# Side-chain recognition at the surface of a tail terminator

A surface that mixes nonpolar side chains, charges and exposed backbone poses a problem of balance, since a binder must cover the first while finding partners for the rest. The target here is the tail terminator from Carboxydocella, and the binder is an 82-residue minibinder. All structures and binding effects below are model predictions, not experimental findings.

Target sequence: MLIRDIADLIQAGGEGTVGINIFLGQLPVDPDGAVAIYPTGGFKQTLPIPAVKATAQVIIRALGYEDAYNRAWRIFSLLDDGGKGNKISPSGREMVIKAMQPPFFLERDETGRVLFVFNIEIWTGREVAG

Starting binder sequence: SNLKSISELSPEQKAELKEFARVIFEKMASDEKNARNAVAFVTDELALGGFKEAKELADKAAAAKSEEEIRRIHFDFFDGIN

Modelled complex:
Amino acid sequence: MLIRDIADLIQAGGEGTVGINIFLGQLPVDPDGAVAIYPTGGFKQTLPIPAVKATAQVIIRALGYEDAYNRAWRIFSLLDDGGKGNKISPSGREMVIKAMQPPFFLERDETGRVLFVFNIEIWTGREVAG
Amino acid sequence: SNLKSISELSPEQKAELKEFARVIFEKMASDEKNARNAVAFVTDELALGGFKEAKELADKAAAAKSEEEIRRIHFDFFDGIN
């Protein structure tokens, strides 16, 4: 599951633990500080090669604006590090990740927690993303 | 198993291939080792897709002696697709 591989990279970078404060396809009420990764709709790919381009959204929530901002930029930098190579997840998945934009303020939720977001494109070269 | 050619791709498929190669190189090629890995990533996918140009590009990259030469080989190859 591609979004699990993304979450595992974020965990390996020290920005949380999958299942505790890094979540797949949901953003639970608790804890206040959390990261959620959502698979997003892509576009038609007509190139007849095994590699696929998938897309995902990364949401970062925290109690304060500065904490959410700083965490979002750290996570962004873990995933898109300016051409310093492909990413290999703990499961062995090879990925080339390009952020579609830098992190931006999305909203405050009902309890005033701050949400930041950015979107990524992922080329994965050896398997069809599931 | 017949190999096919990039020249057989539609204009849309050629544009998609060029964008794939460009993004892979942009995100991987920070030094000579990573530039080689970027070319290898692209050539492996072309080979798996059955494109005969994969061997040509891989052979040129293997003969290259510097990051600058690998970059030139990569960009010349993909910019030359019409």

The target's strands present V96 and W123 alongside the charged E94, K98 and R126. Its loops contribute the largely nonpolar T46–A51 and the glycine-rich D80–N86. Below, target residues are marked as such, and all others belong to the binder. Each variant is made from the working design, the best so far.

1. Q13Y+K27H+D44W. In the first helix, Q13 hydrogen-bonds to the backbone of target T46, while K27 pairs with target D80 and lies against target V96 and K98. D44, in the second helix, has no steady contact. The predicted effect is reduced engagement, and the starting design stays. The variant has no reliable pose. Rings may fit poorly where flexible polar chains sit, but no single edit can be blamed.

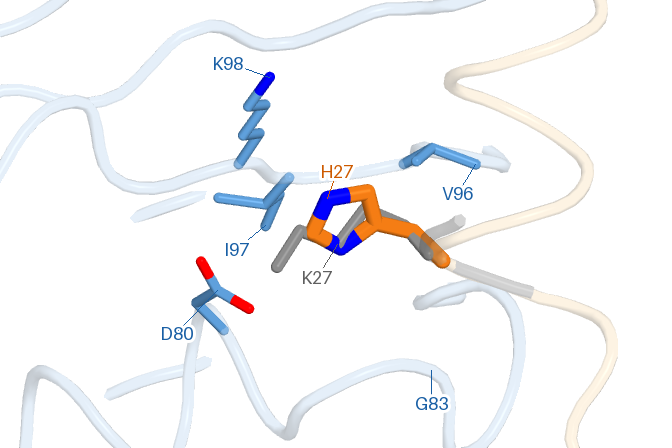
K27H near target D80, V96 and K98, with the old side chain gray, the new one orange and target residues blue, as in all close-ups. In every panel, a dashed line is a polar contact in that particular model; the text goes by what most predictions agree on, which may be fewer bonds.

2. E16H+I24Q. In the first helix, E16 hydrogen-bonds to target T46 and L47, and I24 covers target V96 and W123. With these edits, binding is expected to fall sharply, and both are dropped. The model cannot place the binder with confidence. Putting an amide against a nonpolar patch is a plausible cost, though E16H may contribute.

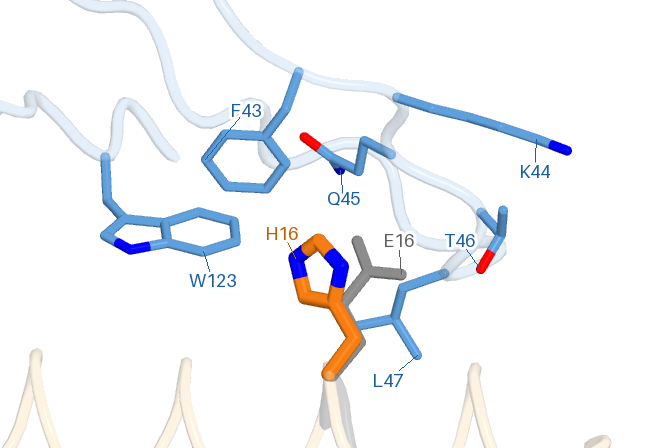
E16H near target T46, L47 and W123, with the variant superimposed on the earlier pose.

3. I24V+F41Y. I24 rests on target V96 and W123, and F41, in the second helix, on target E94 and V96. The pair makes an equivalent binder by prediction and is not adopted. V24 only grazes target V96, while Y41 keeps the ring's contacts. Both edits largely preserve side-chain character, which may explain the tolerance.

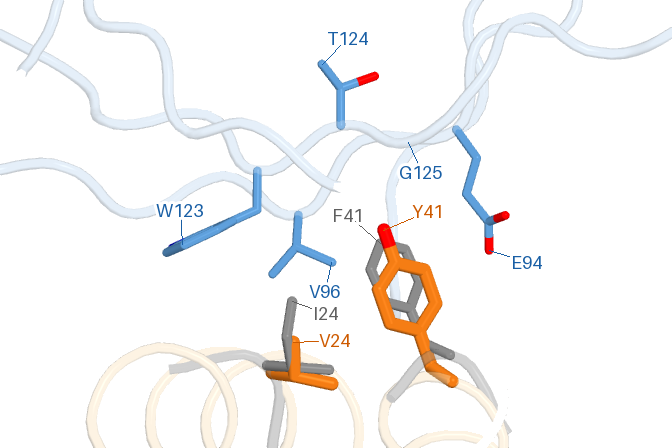
I24V+F41Y near target E94, V96 and W123.

4. K27Q+E45Y. K27 forms a salt bridge with target D80. E45, in the second helix, touches target I49 and hydrogen-bonds to the backbone of target A51. The edits are computed to favor binding, and the variant becomes the working design. Q27 hydrogen-bonds to target D80 and the backbone of target I97. Y45 lies against target P50 and A51 and bonds to the backbone of target G125. A neutral amide may suit a spot between opposite charges, although the credit is shared.

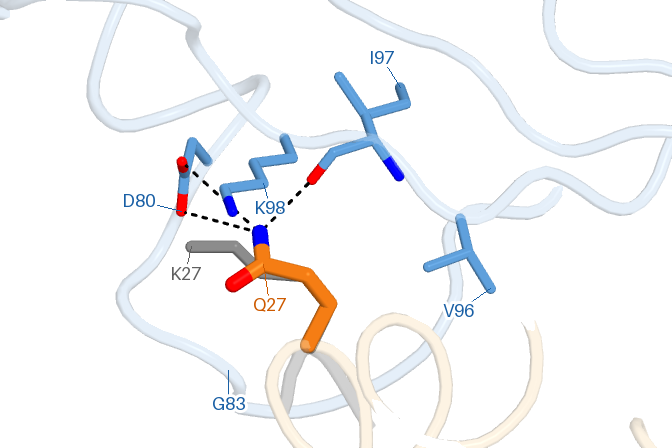
K27Q near target D80, I97 and K98.

5. L17Q+E26A. In the first helix, L17 contacts target L47, and E26 pairs with target K98. Predicted engagement is greatly reduced, so neither edit is kept. No dependable pose emerges. Later working designs manage without that salt bridge, which points tentatively to the loss of nonpolar L17.

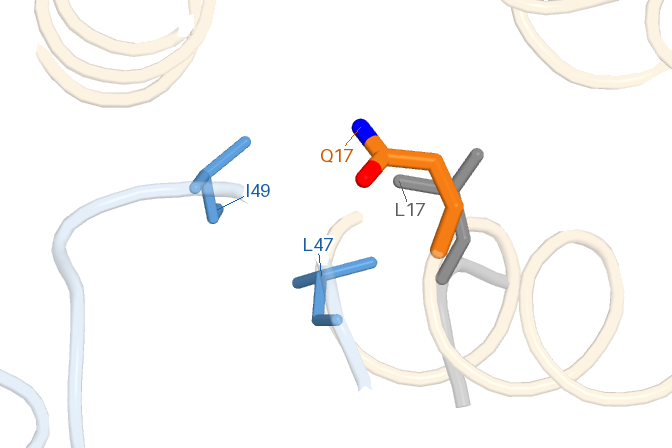
L17Q near target L47 and I49.

6. E16D+I24L+D31Y. E16 bonds to the backbone of target T46 and L47, I24 covers target V96 and W123, and the loop residue D31 has no steady partner. Binding is predicted to weaken, and the edits are discarded. D16 retains only a hydrogen bond to target T46, L24 skims its partners, and Y31 meets target G82. S30 and N34 lose their bonds to target G83 and K84. The new ring apparently cannot offset a looser fit elsewhere.

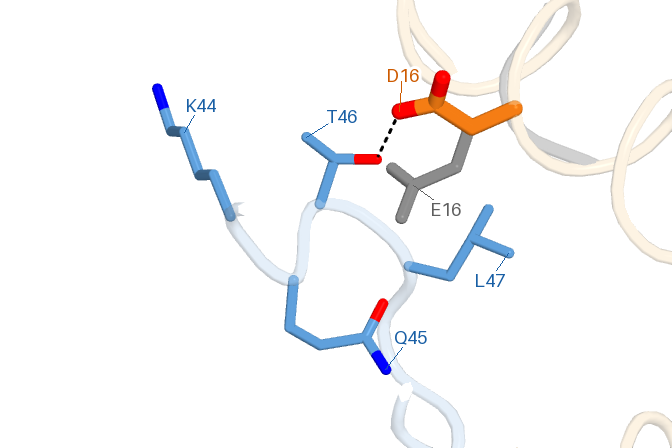
E16D near target Q45, T46 and L47.

7. Q27R+G49E. Q27 links target D80 and I97, while G49, in the second helix, lies just at the edge of target P48–P50. The result is a far poorer predicted binder, and it is set aside. Its placement is uncertain. Arginine may be repelled by target K98, and glutamate may crowd a close approach that glycine allows.

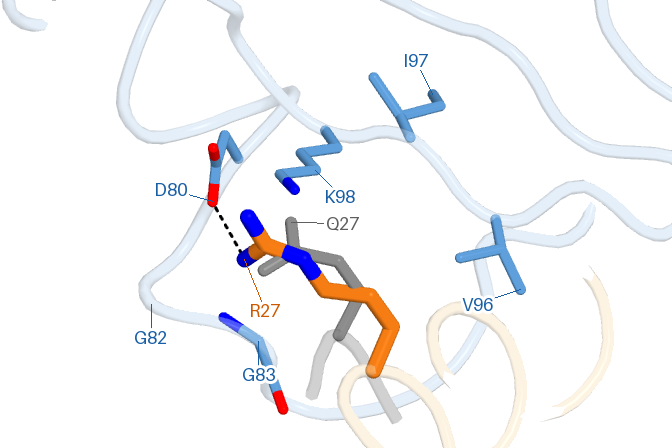
Q27R near target D80, I97 and K98.

8. Y45Q+F51H. Y45 contacts target P50, A51 and G125, and the loop residue F51 rests on target P48 and I49. The pair disfavors binding in the model and is not retained. Q45 shifts toward target I49 and bonds to the backbone of target A51. H51 trades its packing for a bond to the backbone of target P48. Reduced nonpolar cover of this loop is a possible cause.

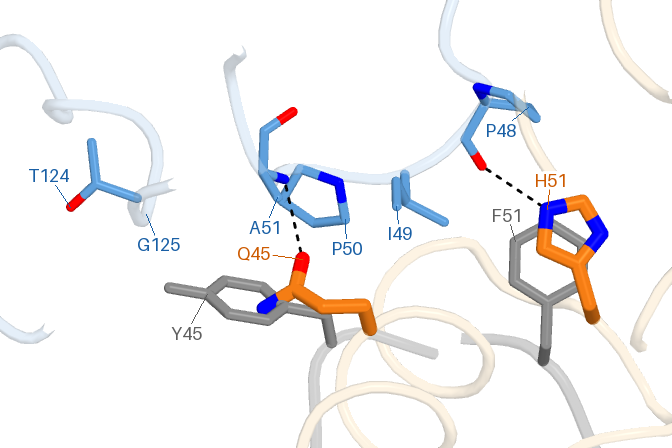
Y45Q+F51H near target P48–A51 and G125.

9. L48I. L48, in the second helix, sits against target P50. The computed effect is reduced engagement, so leucine stays. I48 still touches the proline, but S30 and N34 lose hydrogen bonds to target G83 and K84. Branching near the backbone may disturb the helix, though the local contacts do not explain the loss.

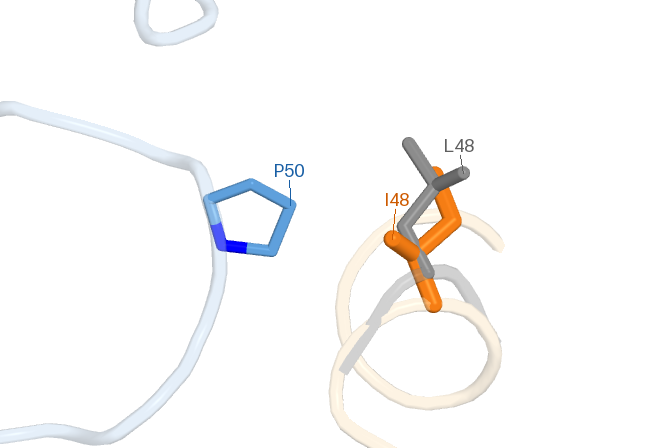
L48I beside target P50.

10. N34D. N34, in the second helix, hydrogen-bonds to the backbone of target K84. With the edit applied, predicted binding is maintained, and the working design is unchanged. D34 only brushes target G83–G85, suggesting that the original bond contributes little.

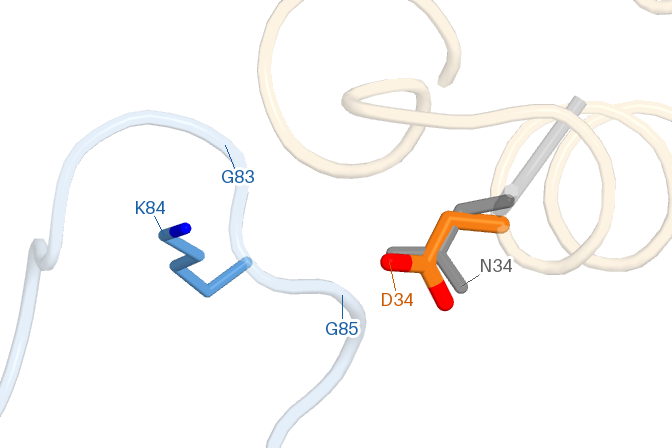
N34D near target G83, K84 and G85.

11. F20M+S30G+Y45R. F20, in the first helix, contacts target I49 and W123. The loop residue S30 bonds to target G82 and G83, and Y45 covers target P50 and A51. These edits make a better predicted binder and are all carried forward. M20 keeps both contacts, G30 keeps a backbone bond to target G83, and R45 pairs with target E94 while touching target P50. Arginine offers both a long hydrocarbon stem and a complementary charge, but its share of the gain is not isolated.

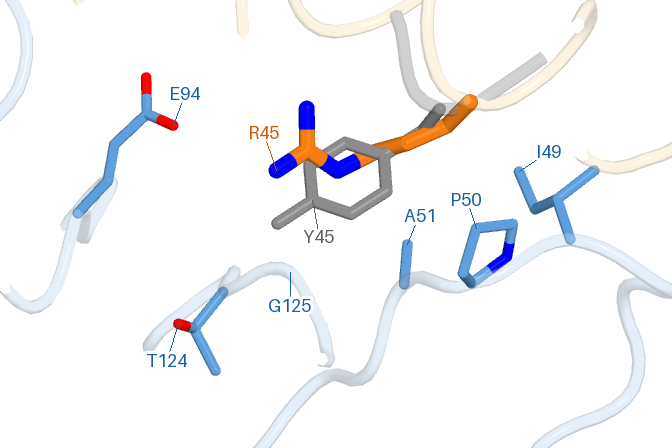
Y45R near target P50, A51 and E94.

12. A29V+L48F. The loop residue A29 grazes target G83, and L48 contacts target P50. The edits are expected to disfavor binding and are dropped. V29 gains packing and a backbone bond at target G83, and F48 stays on the proline. However, Q27 loses its bond to target G83, and M28 loses its hold on target G85 and V96. The added bulk may displace these neighbors.

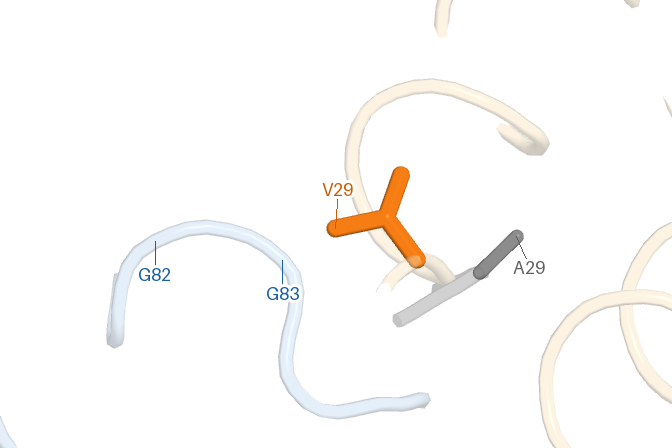
A29V near target G82 and G83.

13. Q27R+R45L. Q27 bonds to target D80, G83 and I97, and R45 pairs with target E94. Modelled engagement falls steeply, and the working design stands. R27 forms a salt bridge with target D80 but gives up the backbone bonds, while L45 touches only target A51. Both variants containing Q27R fare badly, suggesting that a charge pair cannot replace the amide's network, although neither tests it alone.

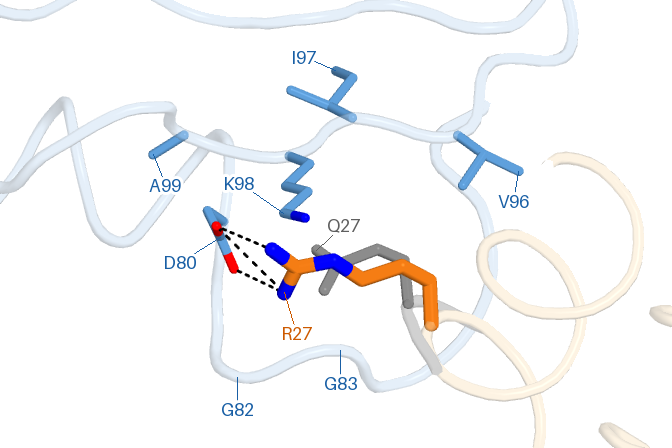
Q27R near target D80, G83, I97 and K98.

14. L17I+M28R. L17 touches target L47. M28, ending the first helix, lies on target G85, N86 and V96 and makes a backbone bond to target G85. Binding is predicted to be much weaker, and neither edit survives. The packing partners persist, but that bond disappears, as does the one from G30 to target G83. An unpaired charge beside target V96 may be costly, and L17I may add to the loss.

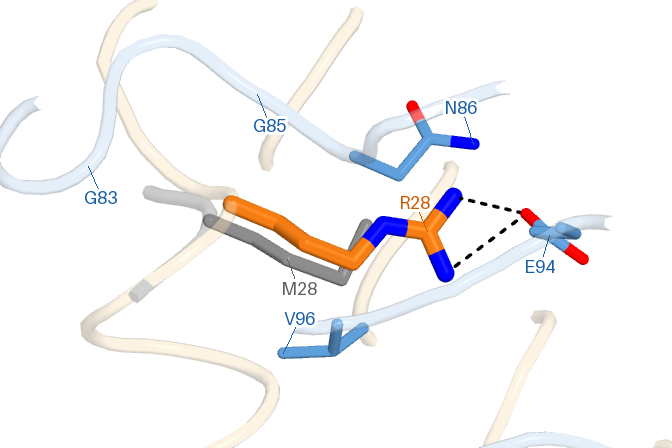
M28R near target G85, N86 and V96.

15. I24D. I24 covers target V96 and W123. This edit alone makes a far poorer binder in the model and is rejected. The pose changes, and D24 has no steady contact. Burying a carboxylate on this patch probably costs too much in lost hydration, consistent with the earlier glutamine variant.

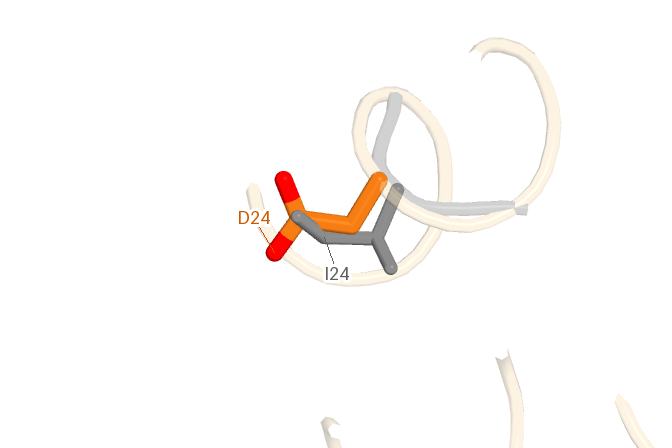
I24D, with the previous binder superimposed on the variant's pose.

16. F41N. F41 lies across target E94, V96 and W123. The edit is computed to favor binding and joins the working design. N41 hardly reaches target V96. R45 gains a bond to the backbone of target T124 but loses its salt bridge, and I24 loses contact with target W123. These changes do not readily explain the gain, though a small amide may suit the acidic surroundings better than a ring.

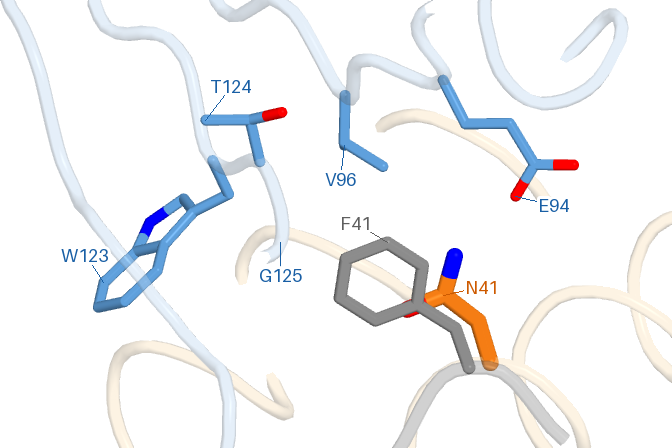
F41N near target E94, V96 and W123.

17. L9M+L48E. L9, in a loop before the first helix, touches target P48, and L48 touches target P50. Predicted engagement improves, and both edits are kept. M9 preserves its contact, while E48 stays on the proline and adds a salt bridge to target R126. N41 now hydrogen-bonds to target E94. The new charge pair, unavailable to isoleucine or phenylalanine, is a likely contributor, though L9M may also help.

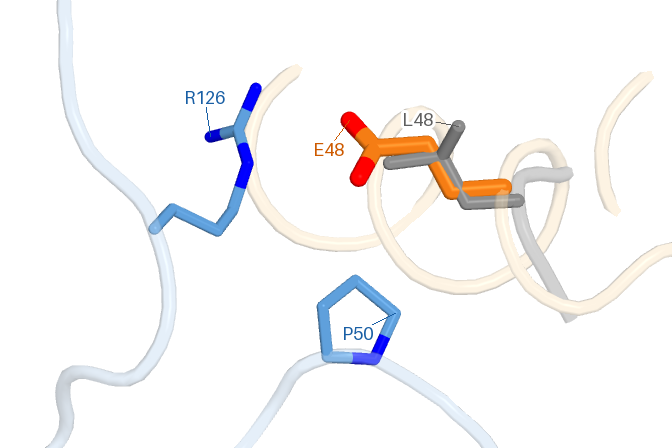
L48E near target P50 and R126.

18. E16L+E26Q. E16 bonds to target T46 and contacts target L47 and W123, while E26 now just skims target G83. Binding is expected to be maintained, and the edits are not adopted. L16 lies against target Q45, L47 and W123, and Q26 remains peripheral. Q27 and M28 lose backbone bonds to target G83 and G85. Nonpolar contact may roughly compensate for the lost hydrogen bonds.

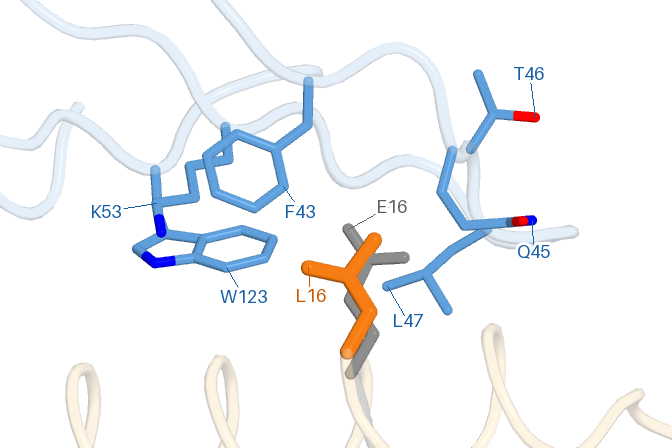
E16L near target Q45, T46, L47 and W123.

The best design is variant 17, carrying L9M+F20M+K27Q+S30G+F41N+E45R+L48E. It is predicted to bind far better than the start, with a confidently modelled interface.

Final binder sequence: SNLKSISEMSPEQKAELKEMARVIFEQMAGDEKNARNAVANVTDRLAEGGFKEAKELADKAAAAKSEEEIRRIHFDFFDGIN

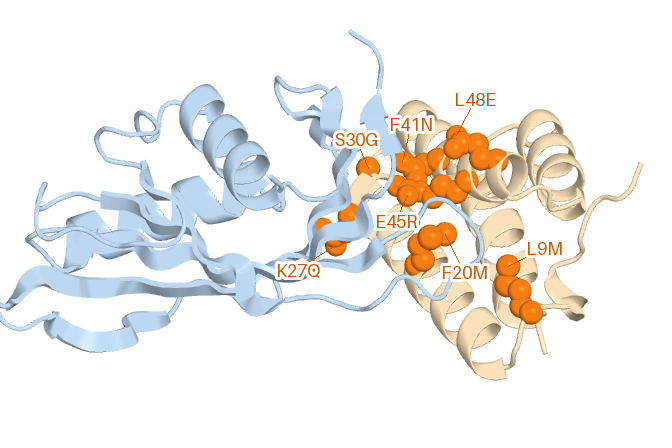
The final complex, with the target pale blue, the binder pale orange and side chains that differ from the start shown as orange spheres.

The predictions favor a nonpolar center, with M20, V23, I24 and M28 covering target I49, V96 and W123, and with M9, L17 and F51 preserved toward the target's L47–I49 stretch. Around it they favor polar groups with definite partners: Q27 for target D80 and I97, a small amide at binder position 41 for target E94, R45 for target E94 and T124, and E48 for target R126. Backbone bonds from Q27, M28 and G30 hold the target's glycine-rich loop.

The clearest thing to avoid is aspartate at binder position 24, followed by isoleucine at 48. Evidence from combined edits also argues against arginine at binder positions 27 and 28, glutamine at 17 and 24, and glutamate at 49.